The target was the ApaG domain from Akkermansiaceae.

Target sequence: MSTKSHSLPVYAPLEMRLVMSGVQAIRRPRPIYRTLFRISICNNGAHPVRLLGRKWTLRERNGNTRIIEASKVFNDYPTLAPGAVFSCSGCHEFDSPPVSMELRLFGNDELGTPFISSPLHFPRSCFQS

Starting minibinder sequence: VSERARQYSPEQIERMLERMAEFFGNEPVDPRSQAREAAPAGEVVRQPDESGAEFAARVLADFLR

In silico complex, binder last:
């Protein structure tokens, strides 16, 4: 086995949607930029899945890139029954205007088979003044 | 033994660990990419010098407790 392993399986029925967002400059003399958001997560599949963690990839105008990897979704390990829709809110703070935000979730099905979500890319309009 | 720990065979737990480590990567988090967000209470947040495998192990341990 001389080649790189395959990517993690994507659970396509797990749908993330950006419900709302806004960017706000907070401080003087140097502003801190806060992106506020609400995300809905829907299991469009036929079987329950459990969410275990999340990965944020964040970029801002000054070229800084941050990766945040953490356990839990909604301060817990939720099980999403078929058709369940869950919402969460959050924020990220930046030293310059944000230019992209991407979220992936990690979880397993009821047999313990692990998966990742498709990425949620925040649309460019979220970051325009 | 927690109810979650009883739901999974040792083989399933090993597979979960392996796949989570792949998701988080096998290299420590680059300090230049350090998160600026404080960890909310009760969350396991990957540390700057922690490998993906080490982080995955902490997440699974918390999940299965």

All structures and changes in binding reported here were computed, not measured.

The first trial made the mutations R19M/D62W. The binder's Arg19, in helix 2, had rested on the target's Pro114, while Asp62, in helix 4, hydrogen-bonded to the target's Tyr77. As a result of the pair, predicted affinity fell sharply. No reliable pose emerged; a bulky indole may have fitted poorly where a small carboxylate had accepted a hydrogen bond.

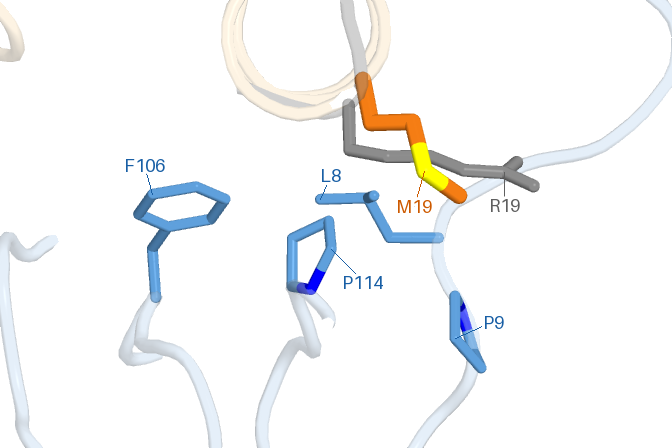
R19M with target Leu8, Pro9, Phe106 and Pro114; in close-ups the old side chain is gray, the new one orange and target residues blue. Dashes in these pictures mark polar contacts in a single prediction; a bond that most other predictions lack is treated as absent in the text.

Trial 2 tested R4D in helix 1, where the arginine lay against the target's Tyr77 and near its like-charged Arg50. Carrying R4D, the binder was expected to attach less firmly. The aspartate made no lasting contact, suggesting that a long side chain on the aromatic ring was worth more than relief of the repulsion.

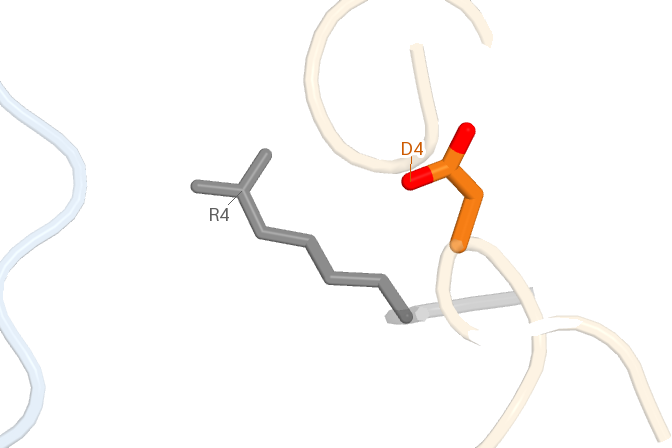
R4D, with the old binder laid onto the new pose and no target residue near enough to draw.

Trial 3 combined M20R/F23Y/F55W. Met20 had touched the target's Leu52, Phe23 its Leu8, Phe106 and Ile116, and Phe55 its Glu69 and Ala70. Relative to the parent sequence, these mutations greatly weakened the modelled association. The variant could not be placed reliably, perhaps because a charge and a hydroxyl had entered a nonpolar patch.

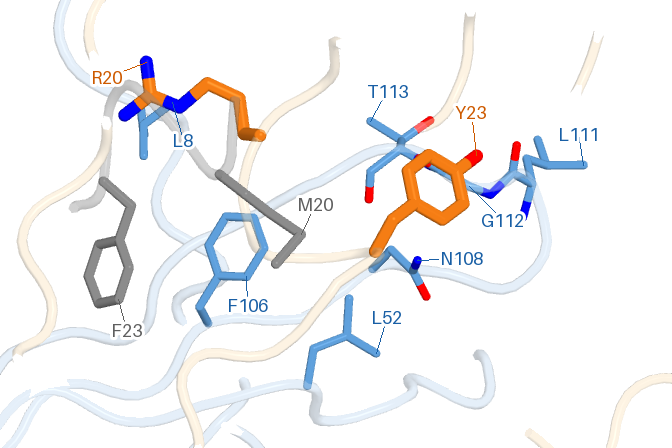
F23Y and M20R laid onto the earlier pose, near target Leu8, Leu52 and Phe106.

Trial 4 introduced Y8W/R36F/E43I/R46K. Tyr8 and Arg36 had no stable partners, whereas the loop residues Glu43 and Arg46 formed salt bridges with the target's Arg54 and Glu69, respectively. The variant showed a predicted loss of affinity. Its pose was uncertain, though isoleucine could not have kept the bridge to Arg54.

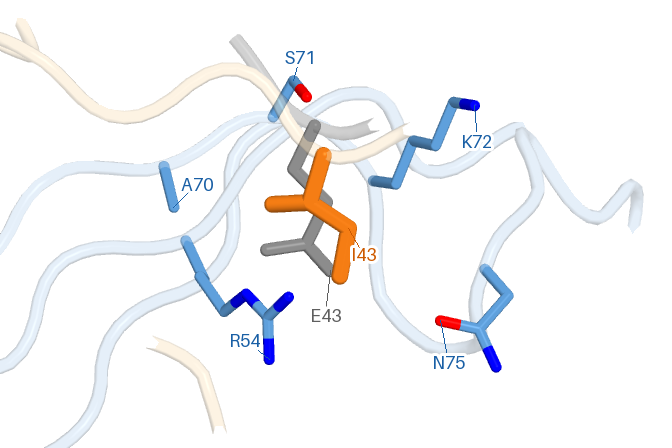
E43I with target Arg54, Ala70 and Lys72.

In trial 5, E37Q/D62G/F63H altered a loop glutamate that grazed the target, the aspartate bonded to the target's Tyr77, and a phenylalanine lying on its Arg50, Leu52 and Tyr77. The variant behaved as a severely compromised binder in the prediction. No dependable pose was found. Glycine may have loosened helix 4, and histidine offered less nonpolar surface.

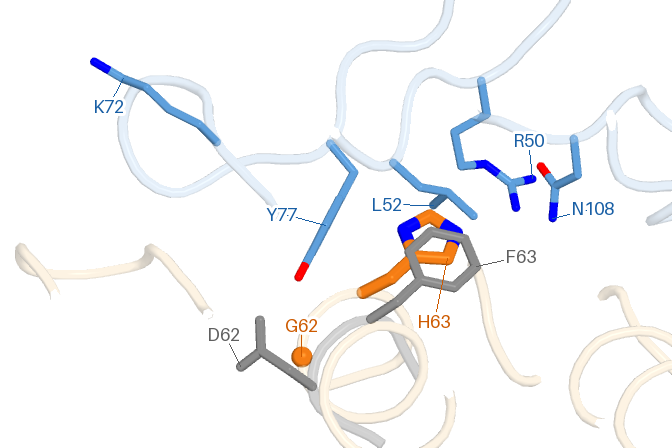
F63H and D62G with target Arg50, Leu52 and Tyr77.

Trial 6 tested R46I alone. Arg46 had engaged the target's Glu69 through backbone hydrogen bonding, packing and a salt bridge. With this mutation, predicted affinity increased, and the variant became the parent sequence. Isoleucine gave up only the bridge, while the binder's Tyr8, Arg19 and Phe23 gained contacts with the target's Asn108, Phe106 and Lys55, respectively. The bridge seemed dispensable, and the benefit may have come from a resettling of the interface.

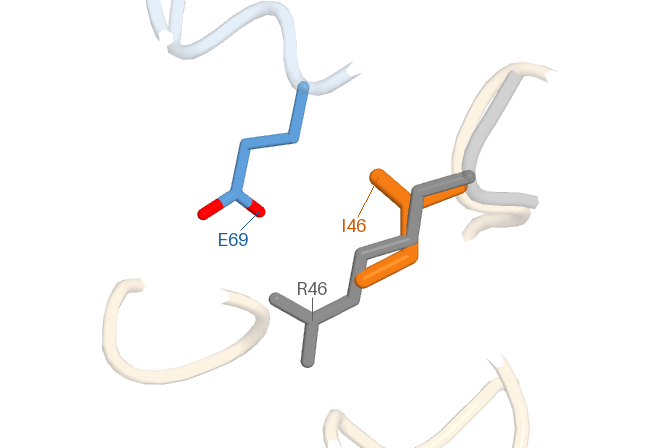
R46I with target Glu69.

Trial 7 made P40G/V44L in the same loop. Pro40 had no steady partner, and the backbone of Val44 hydrogen-bonded to the target's Ser71. Carrying both, the binder was predicted to attach more firmly, and they were retained. Leu44 kept those bonds and also packed on Ser71, while Gly40 stayed free. Longer reach or a more flexible loop could have outweighed the contacts lost elsewhere.

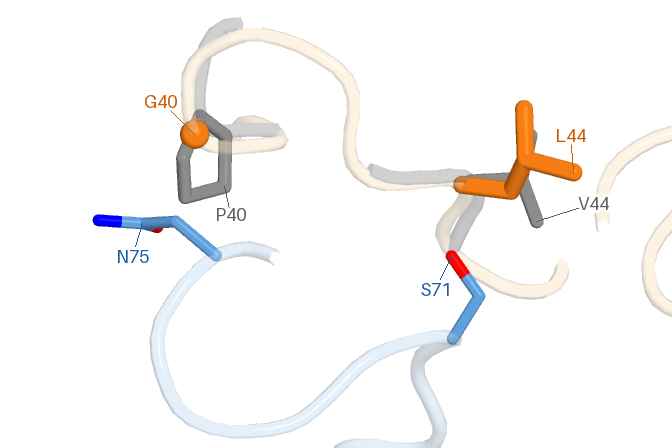
V44L and P40G with target Ser71 and Asn75.

Trial 8 applied M16Y/M20A/E22Y/I46K. Met16 had only brushed the target, Met20 lay on its Leu52 and Phe106, Glu22 on its Leu8, and Ile46 on its Glu69. Relative to the parent sequence, the set greatly weakened the computed association. Ala20 lost the target's Leu52, which Tyr16 now touched; Tyr22 moved to the target's His6, and Lys46 restored the salt bridge. Disturbed packing along helix 2 was a plausible cause.

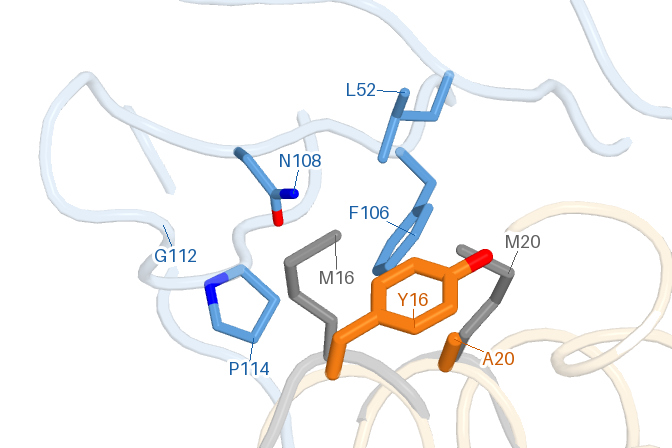
M16Y and M20A with target Leu52, Phe106 and Asn108.

Trial 9 examined Q7L/R19A/S51T. Gln7 had skimmed the target's Arg50, Arg19 lay across its Leu8, Phe106 and Pro114, and Ser51 had no stable contact. Predicted affinity was roughly at parity, so the parent sequence stayed. Leu7 and Thr51 found no partners, but Ala19 still touched the target's Phe106 and Pro114, implying that little side chain was needed there.

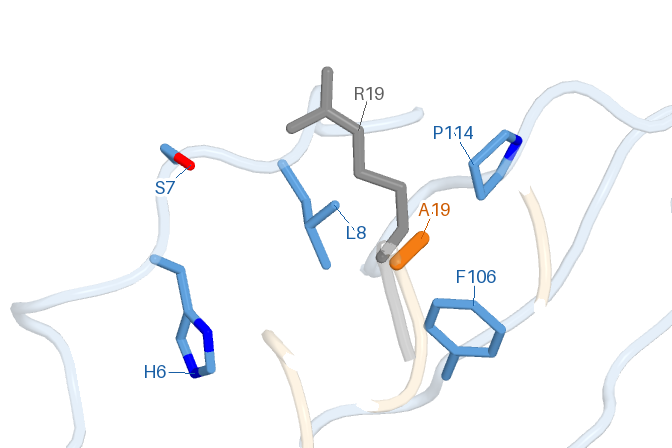
R19A with target Leu8, Phe106 and Pro114.

Trial 10 introduced F24N/G25Y/S33D. Phe24 had packed on the target's Glu69, the backbone of Gly25 bonded to that same residue, and Ser33 touched the target's Arg66. The variant was modelled as a badly compromised binder. It lacked a reliable pose; tyrosine may have been unable to follow the glycine's turn out of helix 2.

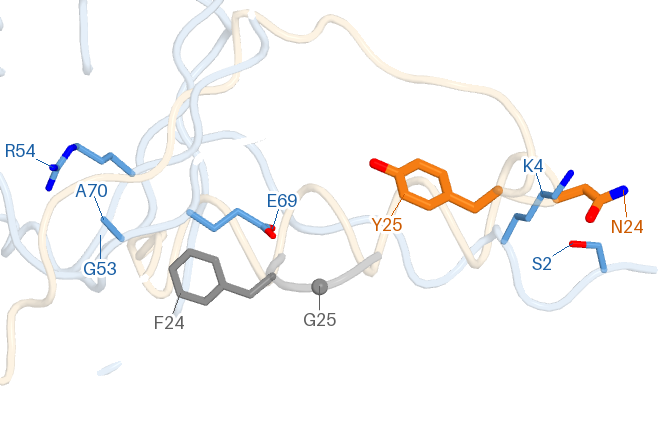
G25Y and F24N laid onto the earlier pose, near target Arg54, Glu69 and Ala70.

Trial 11 joined R19A/V29I/E37Y. Arg19 lay as before, Val29 touched the target's Ile67, and Glu37 paired with its Arg66 and rested on its Ile68. As a result of these mutations, predicted affinity increased, and all were carried forward. Ala19 again kept the target's Phe106 and Pro114, and Ile29 kept its Ile67. Tyr37 hydrogen-bonded to the target's Arg54 and covered its Ile68 and His92. Since R19A had appeared in a neutral variant, the loop mutations seemed the likelier contributors.

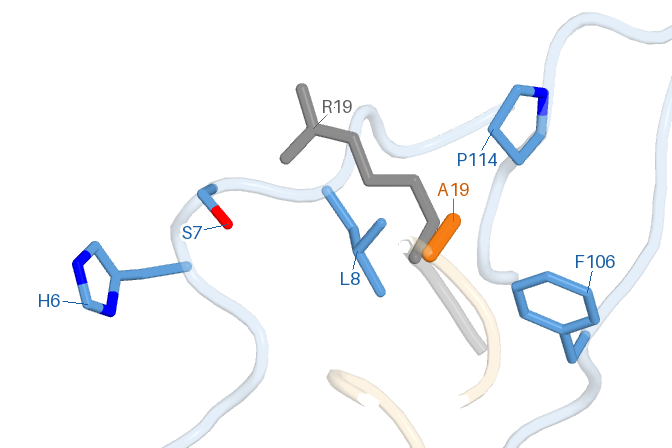
R19A with target His6, Leu8, Phe106 and Pro114.

Trial 12 tested R36K in helix 3, where the arginine bridged to the target's Asp95 and pressed against its like-charged Arg66. Carrying R36K, the binder was expected to attach about as firmly, and the mutation was not kept. Lysine preserved both bridge and packing, so either cation apparently served.

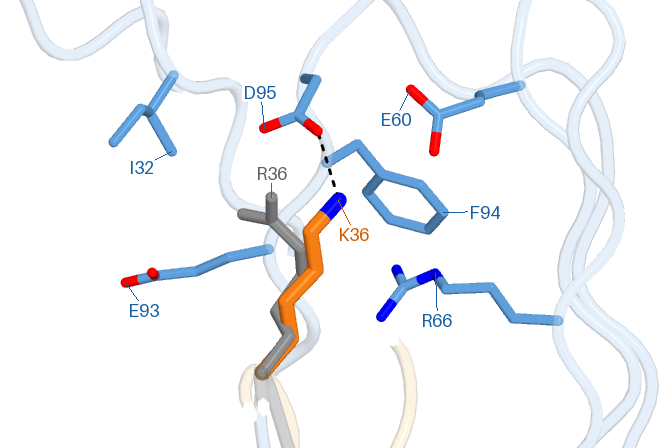
R36K with target Arg66, Glu93 and Asp95.

Trial 13 made A19F/A41L/E43D/L44F. Ala19 had touched the target's Phe106 and Pro114, Ala41 grazed its Lys72 and Asn75, Glu43 bridged to its Arg54, and Leu44 sat on its Ser71. Relative to the parent sequence, the mutations greatly weakened the predicted association. Phe19 reached further across the target, but Asp43 lost its contacts and Phe44 shifted onto the target's Lys72. Aspartate was probably too short for the bridge, though its effect was not isolated.

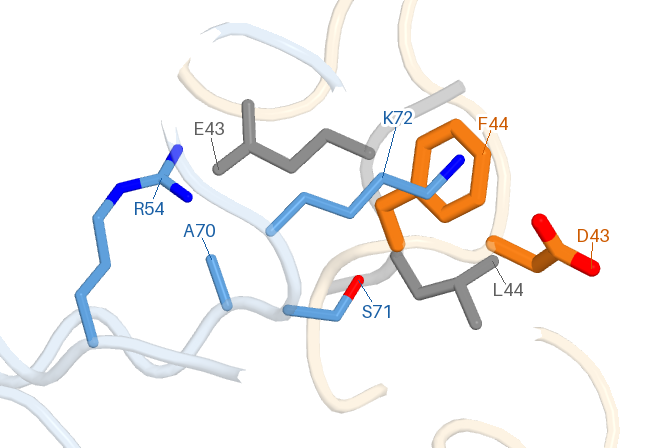
L44F and E43D with target Arg54, Ser71 and Lys72.

Trial 14 combined E14R/Q34V/A41P/I46R. Glu14 and Gln34 had no steady partners, Ala41 was barely in contact, and Ile46 lay on the target's Glu69. The variant showed a predicted gain in affinity and became the parent sequence. Arg46 recovered its salt bridge, while the other new residues touched the target lightly or not at all. The binder's Met20, Glu27 and Ser33 gained contacts with the target's Leu52, Lys55 and Arg66, respectively. Because removing Arg46 had earlier helped, the bridge alone was an unconvincing explanation; Pro41 may have steadied the loop.

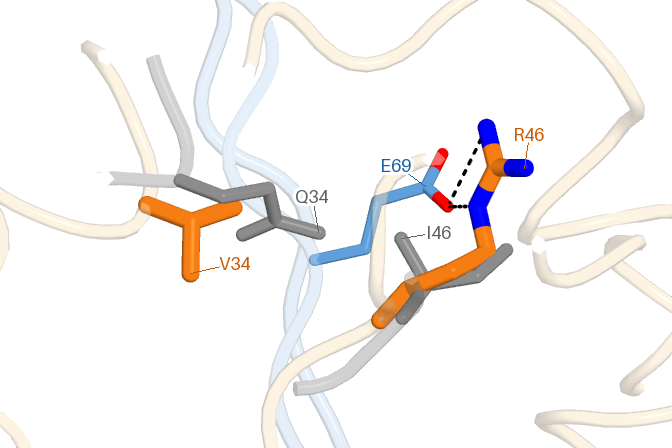
I46R and Q34V with target Glu69.

Trial 15 tested Y37L, replacing the tyrosine that bonded to the target's Arg54 and covered its Ile68 and His92. In the prediction, the variant behaved as a binder about equivalent to the parent sequence, which was retained. Leucine kept only the Ile68 contact, while the binder's Arg32 gained a bridge to the target's Asp95. The tyrosine's hydrogen bond thus appeared expendable.

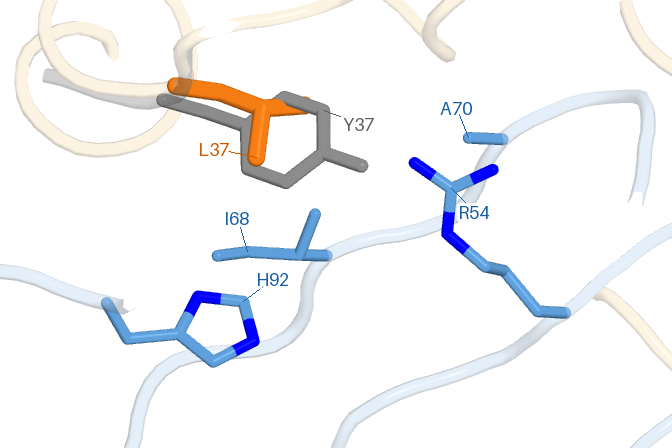
Y37L with target Arg54, Ile68 and His92.

Trial 16 introduced Q12Y/R46H/D62M/F63Y. Gln12 had bonded to the backbone of the target's Leu111, Arg46 bridged to its Glu69, Asp62 bonded to its Tyr77, and Phe63 lay on its Arg50, Leu52 and Tyr77. With these mutations, predicted affinity decreased. Tyr12, His46 and Tyr63 hydrogen-bonded to the target's Asn108, Glu69 and Arg50, respectively, but Met62 scarcely reached Tyr77 and the binder's Tyr8 lost its contacts. The new bonds apparently did not repay these losses.

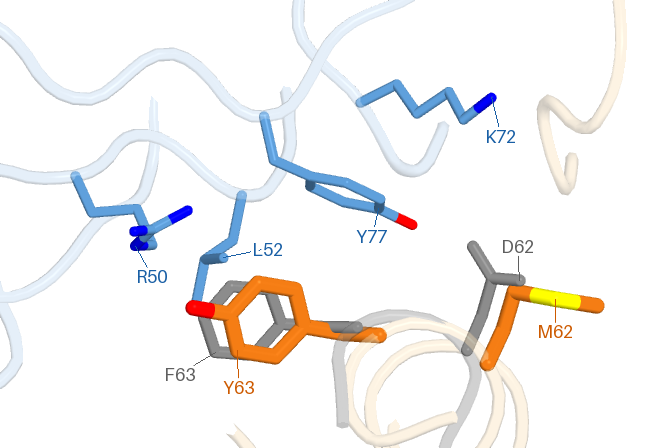
F63Y and D62M with target Arg50, Leu52 and Tyr77.

Trial 17 applied E27A/S33K/E43K/L44M. Glu27 and Glu43 had bridged to the target's Lys55 and Arg54, respectively, Ser33 bonded to its Arg66, and Leu44 packed on its Ser71. Carrying these mutations, the binder was predicted to attach far less firmly. Both bridges and the serine's bond vanished, and Met44 kept only its backbone bonds. Removing acids and adding lysines beside a basic surface was the likely cause.

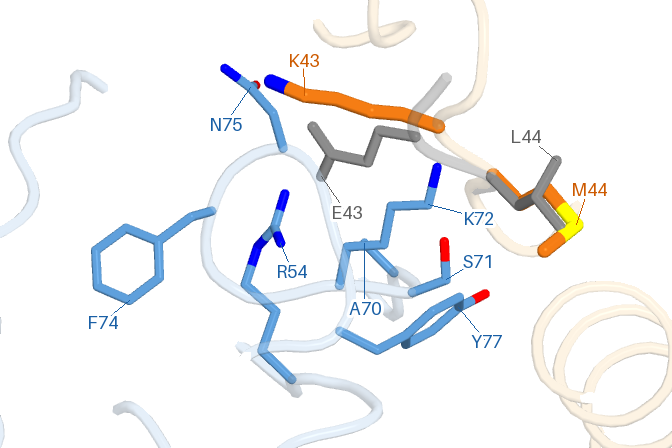
L44M and E43K with target Arg54, Ser71 and Lys72.

Trial 18 made E22D/F23I/R46M. Glu22 had bonded to the target's Ser5 and Ser7, Phe23 nestled among its Arg54, Lys55, Arg104, Leu105, Phe106 and Ile116, and Arg46 bridged to its Glu69. Relative to the parent sequence, the set greatly weakened the modelled association. Asp22 reached only the target's Ser7, Ile23 only its Leu8 and Phe106, and Met46 lost the bridge. As that bridge had been dispensable before, the missing aromatic ring was the stronger suspect.

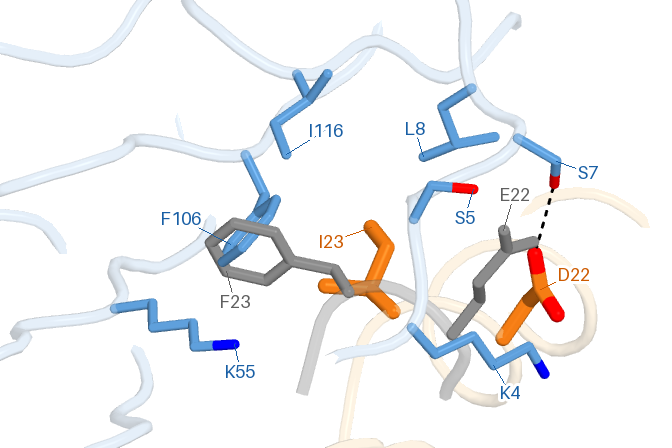
F23I and E22D with target Ser7, Leu8, Phe106 and Ile116.

Trial 19 examined E27D/I29R/G40S/E43Q. The glutamates had bridged to the target's Lys55 and Arg54, Ile29 rested on its Ile67, and Gly40 grazed its Asn75. The variant showed a predicted loss of affinity. Asp27 merely packed on Lys55, Gln43 kept a hydrogen bond to Arg54, and Ser40 had no partner. Arg29 left Ile67 for a bridge with the target's Glu102, close to the target's Arg59. That new pairing probably could not replace the lost bridges and packing.

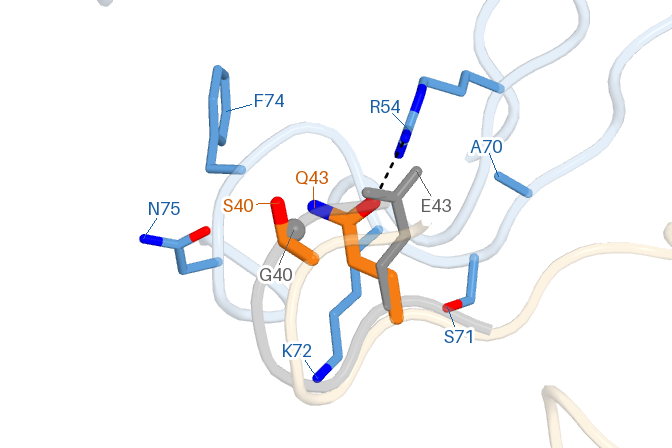
E43Q and G40S with target Arg54, Lys72 and Asn75.

The best design was therefore that of trial 14, which carried E14R/R19A/V29I/Q34V/E37Y/P40G/A41P/V44L. It was predicted to bind far better than the starting sequence, with a confidently modelled interface.

Final sequence: VSERARQYSPEQIRRMLEAMAEFFGNEPIDPRSVARYAAGPGELVRQPDESGAEFAARVLADFLR

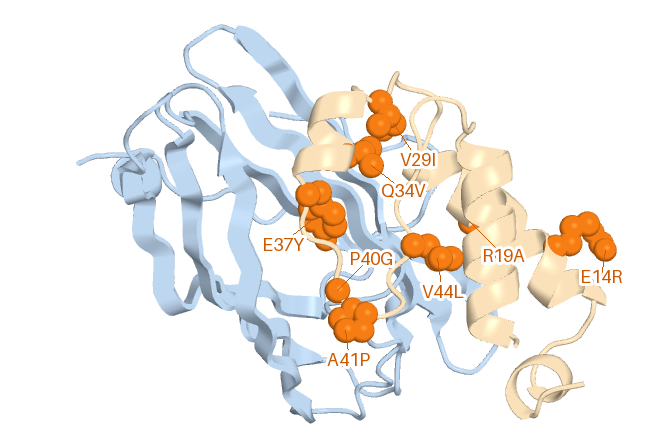
The final complex, with the target pale blue, the binder pale orange and side chains that differ from the start as orange spheres.

The predictions favored a nonpolar face on the binder's helix 2, with Met20 on the target's Leu52 and Phe106, Phe23 beside its Phe106 and Ile116, and alanine sufficient at position 19. They also favored a loop whose backbone at positions 44 and 46 paired with the target's Ser71 and Glu69, with leucine at 44 and either arginine or isoleucine at 46. The target's Lys55 and Arg54 were best met by glutamates at binder positions 27 and 43, and its Ile67 and Ile68 by isoleucine at 29 and tyrosine or leucine at 37. Either arginine or lysine at 36 suited the target's Asp95, while its Tyr77 was best served by the binder's Arg4, Asp62 and Phe63.

The predictions disfavored shortening, neutralizing or reversing the bridging glutamates, placing charge in the nonpolar patch, replacing Phe23 or Asp62, and putting an aspartate at position 4. Most of these preferences were inferred from mutations made together, so they applied more securely to regions of the interface than to single residues.